The target was a DUF6626 family protein from Rhizobium sp. SG_E_25_P2.

Target sequence: MNVSEIYQAMRSLGLASSQVQFSTVWLGRSPRYYSQLVATGRQPSVGALLGLANRLGRIAPSLRPNSGHAMLDLKLALDRHCERRELLAVRRHSSHALAPVAGSEGR

Starting minibinder sequence: MSEEEREAKRLVAILWLLEKIYESIVEQAPGDREVRRAARQARDFVRRLYESGGIGEEEFAEIYGAYEELLQ

This is the structural model for those sequences.
């Protein structure tokens, strides 16, 4: 999967609003990082991709691993919502879906 | 569609996006222990999501299989 496909997926999920926001908020780089990657046909660095995965994990808190940090937020949010027996009933996700997560379980 | 259904579809889409991101990382850094550990935990999360009824059998087979293939 190349970087433009990642960006379009992030747009479809409503997580990225612009190329600049994707570069800075999600990849943790300069505002033109994405456009430069597309112009040169390069992939993001491992560090940028790991940062992206970690930030995605905060939105989806149950995927953060013990030592990797990237997926815990997906796990935590899903665990909280599953606890409320939402598999059959309404879940408390009105705030853009899940709580954006708390890395420490706290609010 | 319900809020729960929209959220479940969003979680599935995020799991697929993460799988593709991990593929890109493994292509650049094969054997990175932290990425492989993270991918294993995500794979195990997919199994737990299936067991809790959060995704169906068909989606489970597709996503879980993709993570398994990544981790070979």
């Amino acid at each position: 999967m190349n970087v433009s496909e990642i960006y379009q997926a992030m747009r479809s999920l409503g997580l990225a609003s612009s190329q600049v926001q994707f570069s800075t908020v999600w990849l943790g780089r300069s505002p033109r990082y994405y456009s430069q990657l597309v112009a040169t046909g390069r992939q993001p660095s491992v560090g940028a991709l790991l940062g992206l995965a970690n930030r995605l994990g905060r939105i989806a808190p149950s995927l953060r691993p013990n030592s990797g940090h990237a997926m815990l937020d997906l796990k935590l949010a899903l665990d909280r919502h599953c606890e409320r027996r939402e598999l059959l009933a309404v879940r408390r996700h009105s705030s853009h879906a899940l709580a954006p997560v708390a890395g420490s379980e706290g609010r | 569609m319900s809020e729960e259904e929209r959220e479940a579809k969003r979680l599935v889409a995020i799991l697929w996006l993460l799988e593709k991101i991990y593929e890109s990382i493994v292509e650049q850094a094969p054997g990175d222990r932290e990425v492989r550990r993270a991918a294993r935990q995500a794979r195990d999360f997919v199994r737990r999501l299936y067991e809790s009824g959060g995704i169906g059998e068909e989606e489970f087979a597709e996503i879980y299989g993709a993570y398994e293939e990544l981790l070979q």

All structures and effects on binding reported here were computed rather than measured.

The L17->H, I25->L variant showed far poorer predicted binding than the starting design. Both positions lay in helix 1 of the binder, where L17 had nestled among target M1, I6, A9, M10 and L56, and I25 had rested against target V46, L49 and L50. The variant could not be placed reliably on the target, so its contacts were unknown. A polar histidine in such hydrophobic surroundings was the likelier cause, although neither mutation was tested alone. The starting sequence remained the working design.

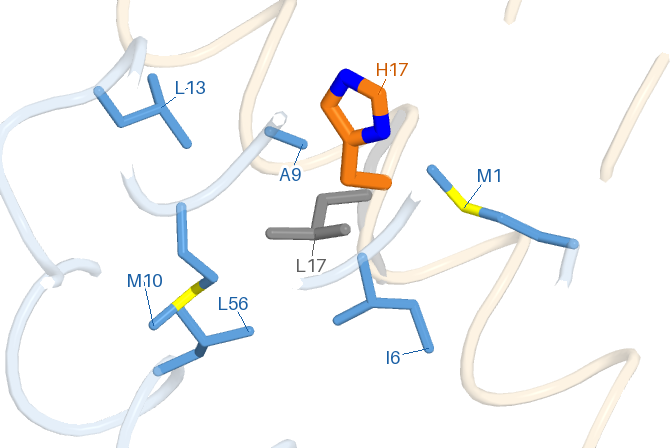
L17->H, with the variant laid onto the earlier pose, showing the old side chain in gray, the new one in orange and target M1, I6, A9, M10, L13 and L56 in blue. Dashes in these pictures mark polar contacts in a single prediction; the text follows the consensus of the predictions, so the two can differ.

Taken together, A8->S, I21->V and S52->R were predicted to favor binding. In binder helix 1, position 8 made no stable contact before or after, and the smaller V21 retained the contacts of I21 with target L49 and L52. In helix 2, S52 had lacked a steady partner, whereas R52 reached target A70 and formed a salt bridge with target D73. The binder shifted, and its L18 lost contact with target L56. The new charge pair was a plausible, though unisolated, source of the gain. All three mutations entered the working design.

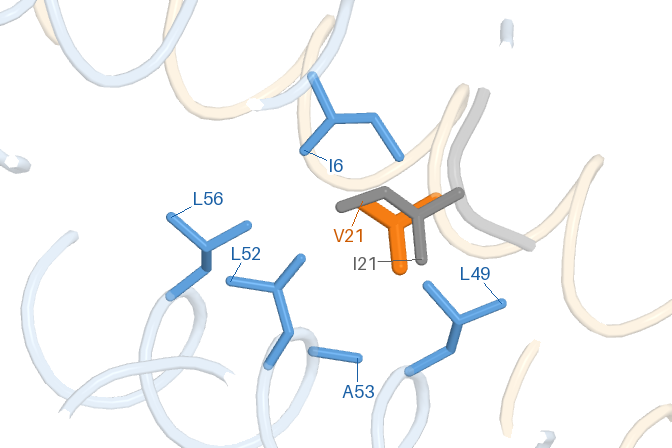
I21->V, with the old binder laid onto the new pose, beside target I6, L49, L52, A53 and L56.

Under L18->F, Y22->W and R52->S, modelled binding to the target was worse. In binder helix 1, L18 and Y22 had both contacted target A53. F18 kept that contact and added target L56, M71, L74 and L78, while W22 moved to target L78. Binder R10 also gained packing against target L13. However, binder V21 lost target L49, and S52 exchanged the contacts with target A70 and D73 for a glancing one with N66. These losses, or difficulty accommodating the larger rings, may have outweighed the added hydrophobic contact. The working design was unchanged.

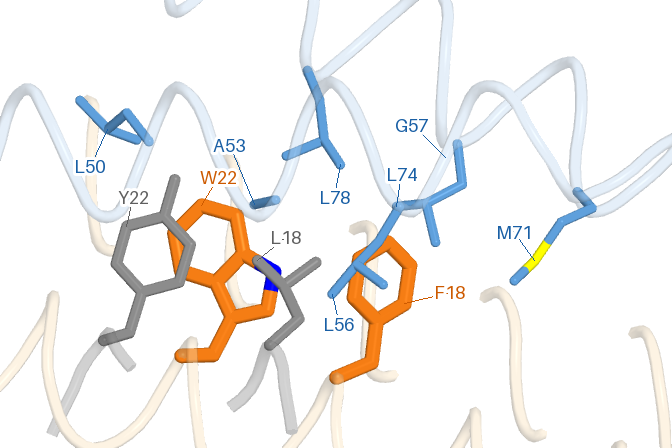
L18->F and Y22->W with target L50, A53, L56, G57, M71, L74 and L78.

Computation for E4->Q with R37->G gave weaker binding to the target. Binder E4, early in helix 1, had grazed target N66, and binder R37, in helix 2, had lain near the like-charged target R84. Neither replacement made a stable contact, and the pose changed. Removing a repulsion would normally help, so the contacts did not explain the result; a flexible glycine may have destabilized helix 2. Neither mutation was kept.

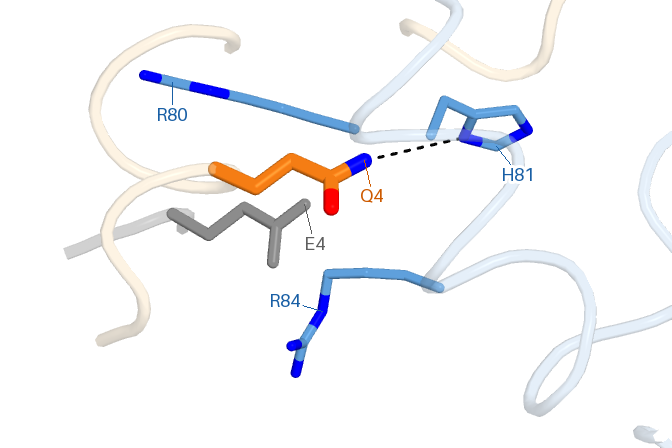
E4->Q, with the old binder laid onto the new pose, near target R80, H81 and R84.

The F45->L variant showed poorer predicted binding. F45, in binder helix 2, had leaned on target L74, but the shorter leucine found no lasting partner as the binder moved. Binder L18 regained target L56, which apparently did not compensate for losing the aromatic contact in this arrangement. The working design retained F45.

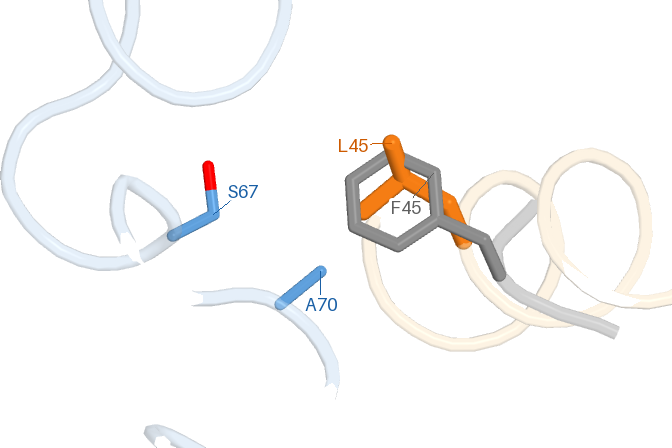
F45->L, with the old binder laid onto the new pose, near target S67 and A70.

Taken on its own, K20->H was predicted to disfavor binding. K20, in binder helix 1, had lain against target M1, whereas H20 only brushed it in an altered pose. The long, flexible methylene chain of lysine probably suited the methionine better than a short, polar ring did. The mutation was discarded.

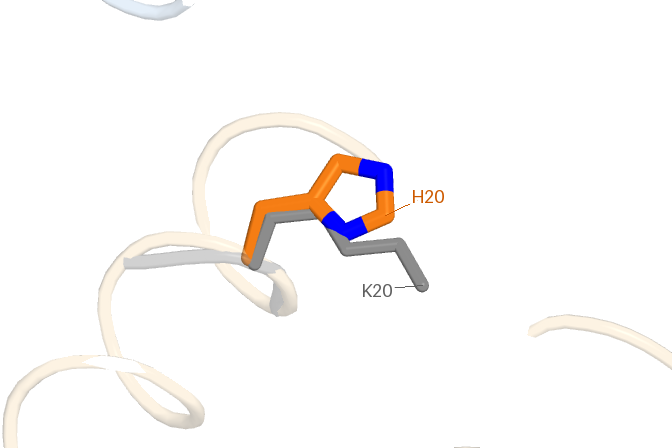
K20->H, with the old binder laid onto the new pose and no target residue close enough to be drawn.

Under L49->I and G54->A, modelled binding to the target was better. Binder position 49, in helix 2, had no persistent contact with either side chain. In the following loop, A54 met target R64, where glycine had made no stable contact, and the pose shifted. The added methyl group may have supplied packing and stiffened the loop, but its effect was not separated from that of I49. Both mutations joined the working design.

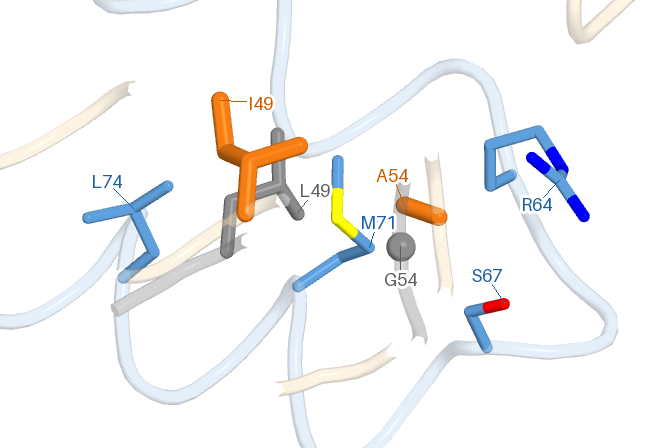
L49->I and G54->A with target R64, S67, M71 and L74.

For E34->R, computed binding to the target was much weaker. Neither glutamate nor arginine at this binder helix 2 position engaged the target steadily, yet the binder moved and its L11 lost target A60. Direct contacts did not account for so large an effect, although the charge reversal could have disturbed electrostatics within the binder or between the proteins. E34 was retained.

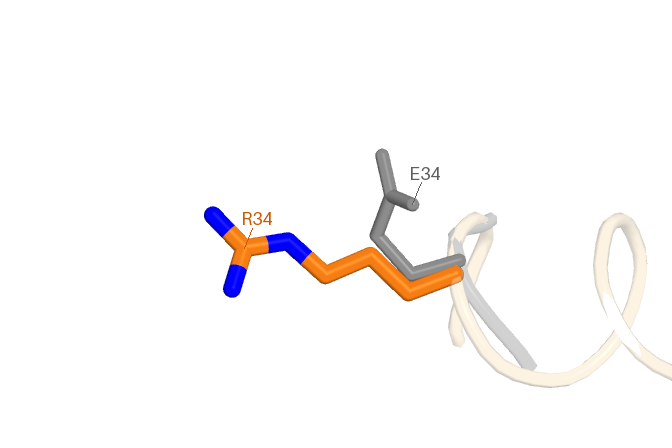
E34->R, with the old binder laid onto the new pose and no target residue near enough to appear.

The A29->P variant showed far poorer predicted binding. A29, in the loop after binder helix 1, had made only marginal contact with target V46, and no dependable pose emerged for the variant. Proline restricts the backbone and lacks an amide hydrogen, so it may have distorted the end of the helix, where binder Q28 hydrogen-bonded to the backbone of target P44. The mutation was not carried forward.

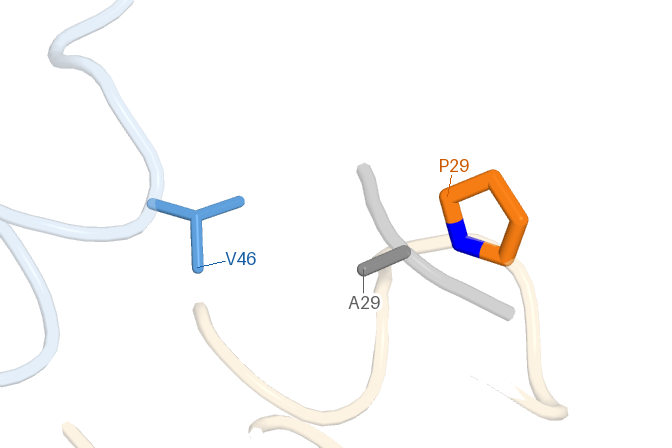
A29->P, with the variant laid onto the earlier pose, beside target V46.

As a pair, S8->Q and Q28->M appeared roughly binding-neutral in the predictions. Binder position 8 still had no steady partner. At the end of helix 1, Q28 had combined its hydrogen bond to target P44 with packing against target V46. M28 lost the bond but touched target S45 as well as V46 in a shifted pose, suggesting that packing offset the missing polar interaction. The working design kept S8 and Q28.

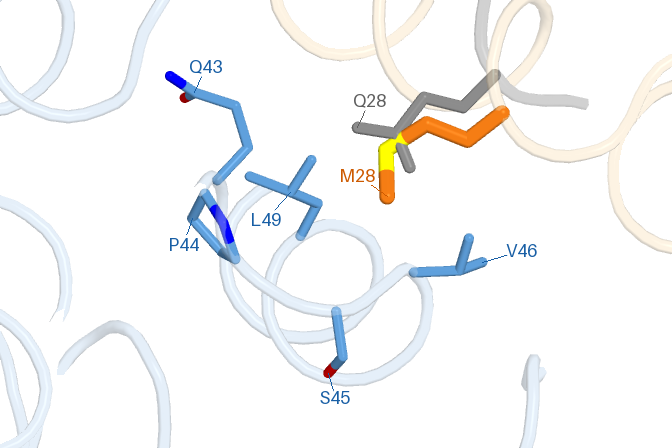
Q28->M with target Q43, P44, S45, V46 and L49.

Under Y22->F, R52->G and I55->P, modelled binding to the target was far worse. Binder F22 preserved the contact with target A53, and loop position 55 had no stable contact in either form. G52 gave up the salt bridge to target D73, while binder L11 gained target L63 as the pose changed. The lost charge pair may have contributed, as may backbone disruption from a helical glycine and a nearby proline. The variant was set aside.

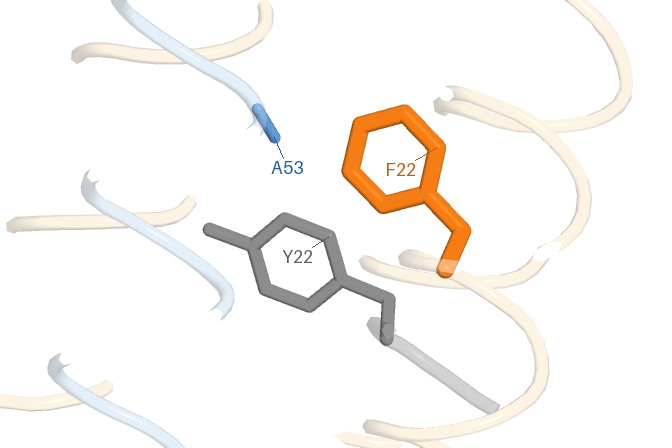
Y22->F, with the old binder laid onto the new pose, beside target A53.

Computation for F45->L, now in the design carrying I49 and A54, gave tighter binding to the target. Here binder F45 had no steady contact to lose, and L45 settled against target G57 and P61. The accompanying shift brought binder L11 onto target L63 and binder I49 onto target A60. Leucine plausibly fitted the shallow surface beside the target glycine, whereas the same mutation had earlier cost a contact with target L74. Its value thus depended on the surrounding sequence. L45 entered the working design.

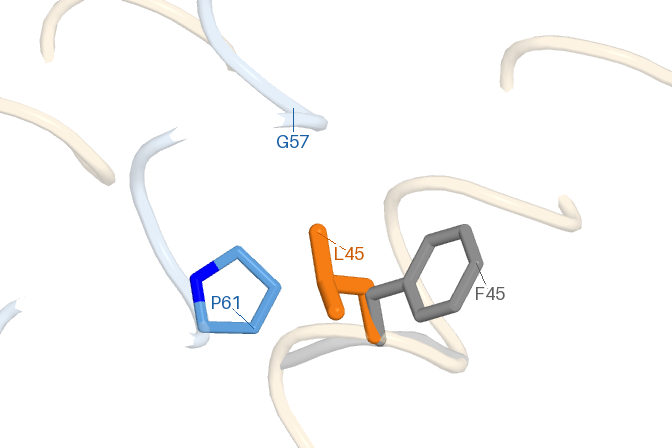
F45->L, with the old binder laid onto the new pose, beside target G57 and P61.

The Q28->N, A38->F variant showed far poorer predicted binding. No reliable complex was obtained. Asparagine, one methylene shorter than binder Q28, may have failed to reach target P44 and V46 as glutamine had. Alternatively, a bulky ring replacing binder A38, a helix 2 residue without stable target contact, may have disrupted helix packing. Neither mutation was adopted.

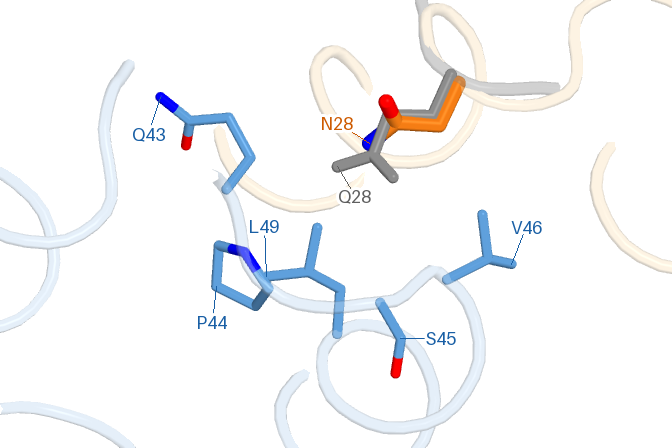
Q28->N, with the variant laid onto the earlier pose, near target Q43, P44, S45, V46 and L49.

In combination, L18->P, I25->V and E69->D were predicted to disfavor binding strongly. Binder L18 had contacted target A53, and binder I25 target L49 and L50, while E69 in helix 3 had no steady partner. The position of the variant on the target was uncertain. Proline in the middle of the main binding helix was the most likely cause, since it interrupts backbone hydrogen bonding, but it was not tested alone. The working design stood.

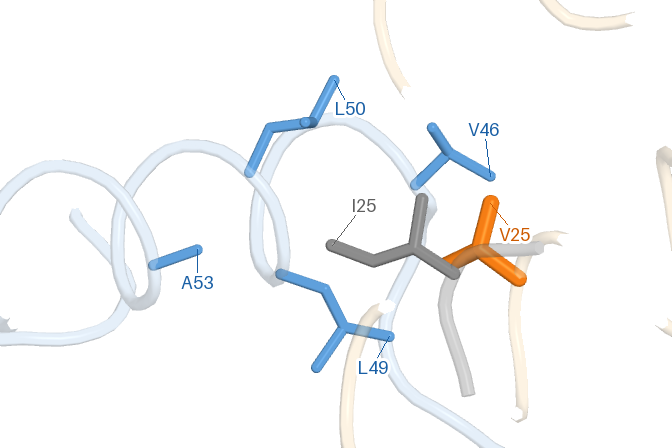
I25->V, with the variant laid onto the earlier pose, near target V46, L49, L50 and A53.

Under K20->R and I25->A, modelled binding to the target was essentially unaffected. Binder R20, long and flexible like lysine, maintained the contact with target M1. A25 held target L49 but lost L50, and in the adjusted pose binder V35 picked up target L50 while binder V21 gained target A53. Other side chains thus seemed to compensate for the smaller residue. The mutations were not retained.

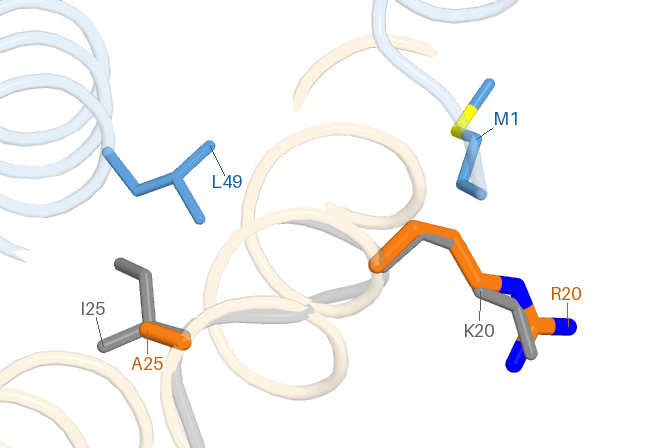
I25->A and K20->R, with the old binder laid onto the new pose, beside target M1 and L49.

Taken on its own, A54->G appeared about binding-neutral in the predictions. The contact between this binder loop position and target R64 became marginal, and the pose shifted. The methyl group therefore seemed dispensable once L45 was present, raising the possibility that I49 had contributed to the earlier paired gain. A54 stayed in the working design.

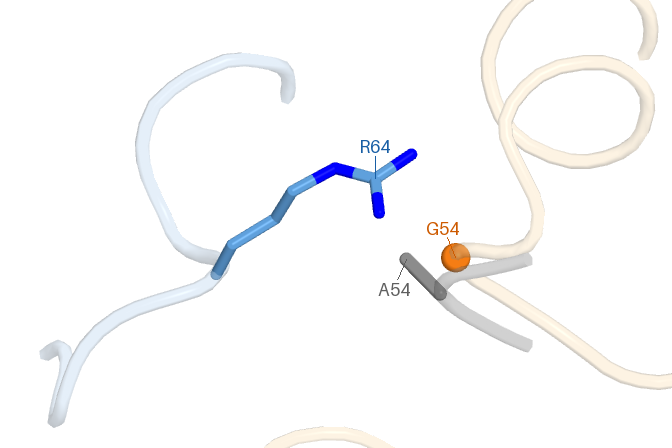
A54->G with target R64.

The E7->D variant showed essentially unchanged predicted binding. E7, in binder helix 1, had only skimmed target L63 and R64, and D7 skimmed R64 alone in a shifted pose. Shortening a peripheral side chain while preserving its charge presumably altered little. E7 was kept.

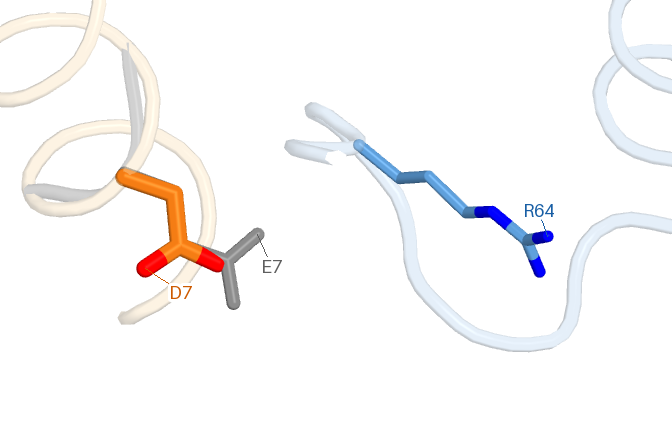
E7->D, with the old binder laid onto the new pose, beside target R64.

The best design overall carried A8->S, I21->V, F45->L, L49->I, S52->R and G54->A. It was predicted to bind far better than the starting design, with a confidently modelled interface.

Final sequence: MSEEERESKRLVAILWLLEKVYESIVEQAPGDREVRRAARQARDLVRRIYERGAIGEEEFAEIYGAYEELLQ

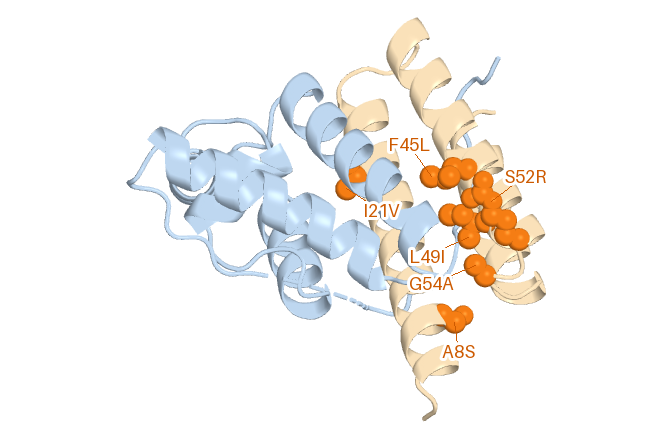
The whole final complex, with the target in pale blue, the binder in pale orange and side chains that differ from the start as orange spheres.

Overall, the predictions favored an intact helix 1 presenting a hydrophobic face to the target. Binder L17 sat among target M1, A9, M10 and L56; binder V21 and I25 together covered target L49, L50 and L52; and binder L18 and Y22 met target A53. Binder L11 extended this face to target A60 and L63, and binder I14 to target L13 and L15. Polar residues bordered it: binder R10, S24 and Q28 hydrogen-bonded to the target backbone at L13, M1 and P44, respectively, and binder E4 formed a salt bridge with target R64. Long side chains suited binder positions 20 (lysine or arginine) and 28 (glutamine or methionine).

In helix 2, the predictions favored aliphatic L45 and I49 against target G57, A60 and P61, although L45 helped only after I49 and A54 were in place. R52 accompanied a gain and both variants removing it fared worse, but it was never isolated and its salt bridge was absent from the final interface. The predictions disfavored histidine at binder position 20, proline at 29 and charge reversal at 34. With less certainty, because the mutations came in groups, they also argued against a polar residue at 17, larger aromatics at 18, 22 or 38, a shorter side chain at 28, proline at 18 or 55, and glycine within helix 2.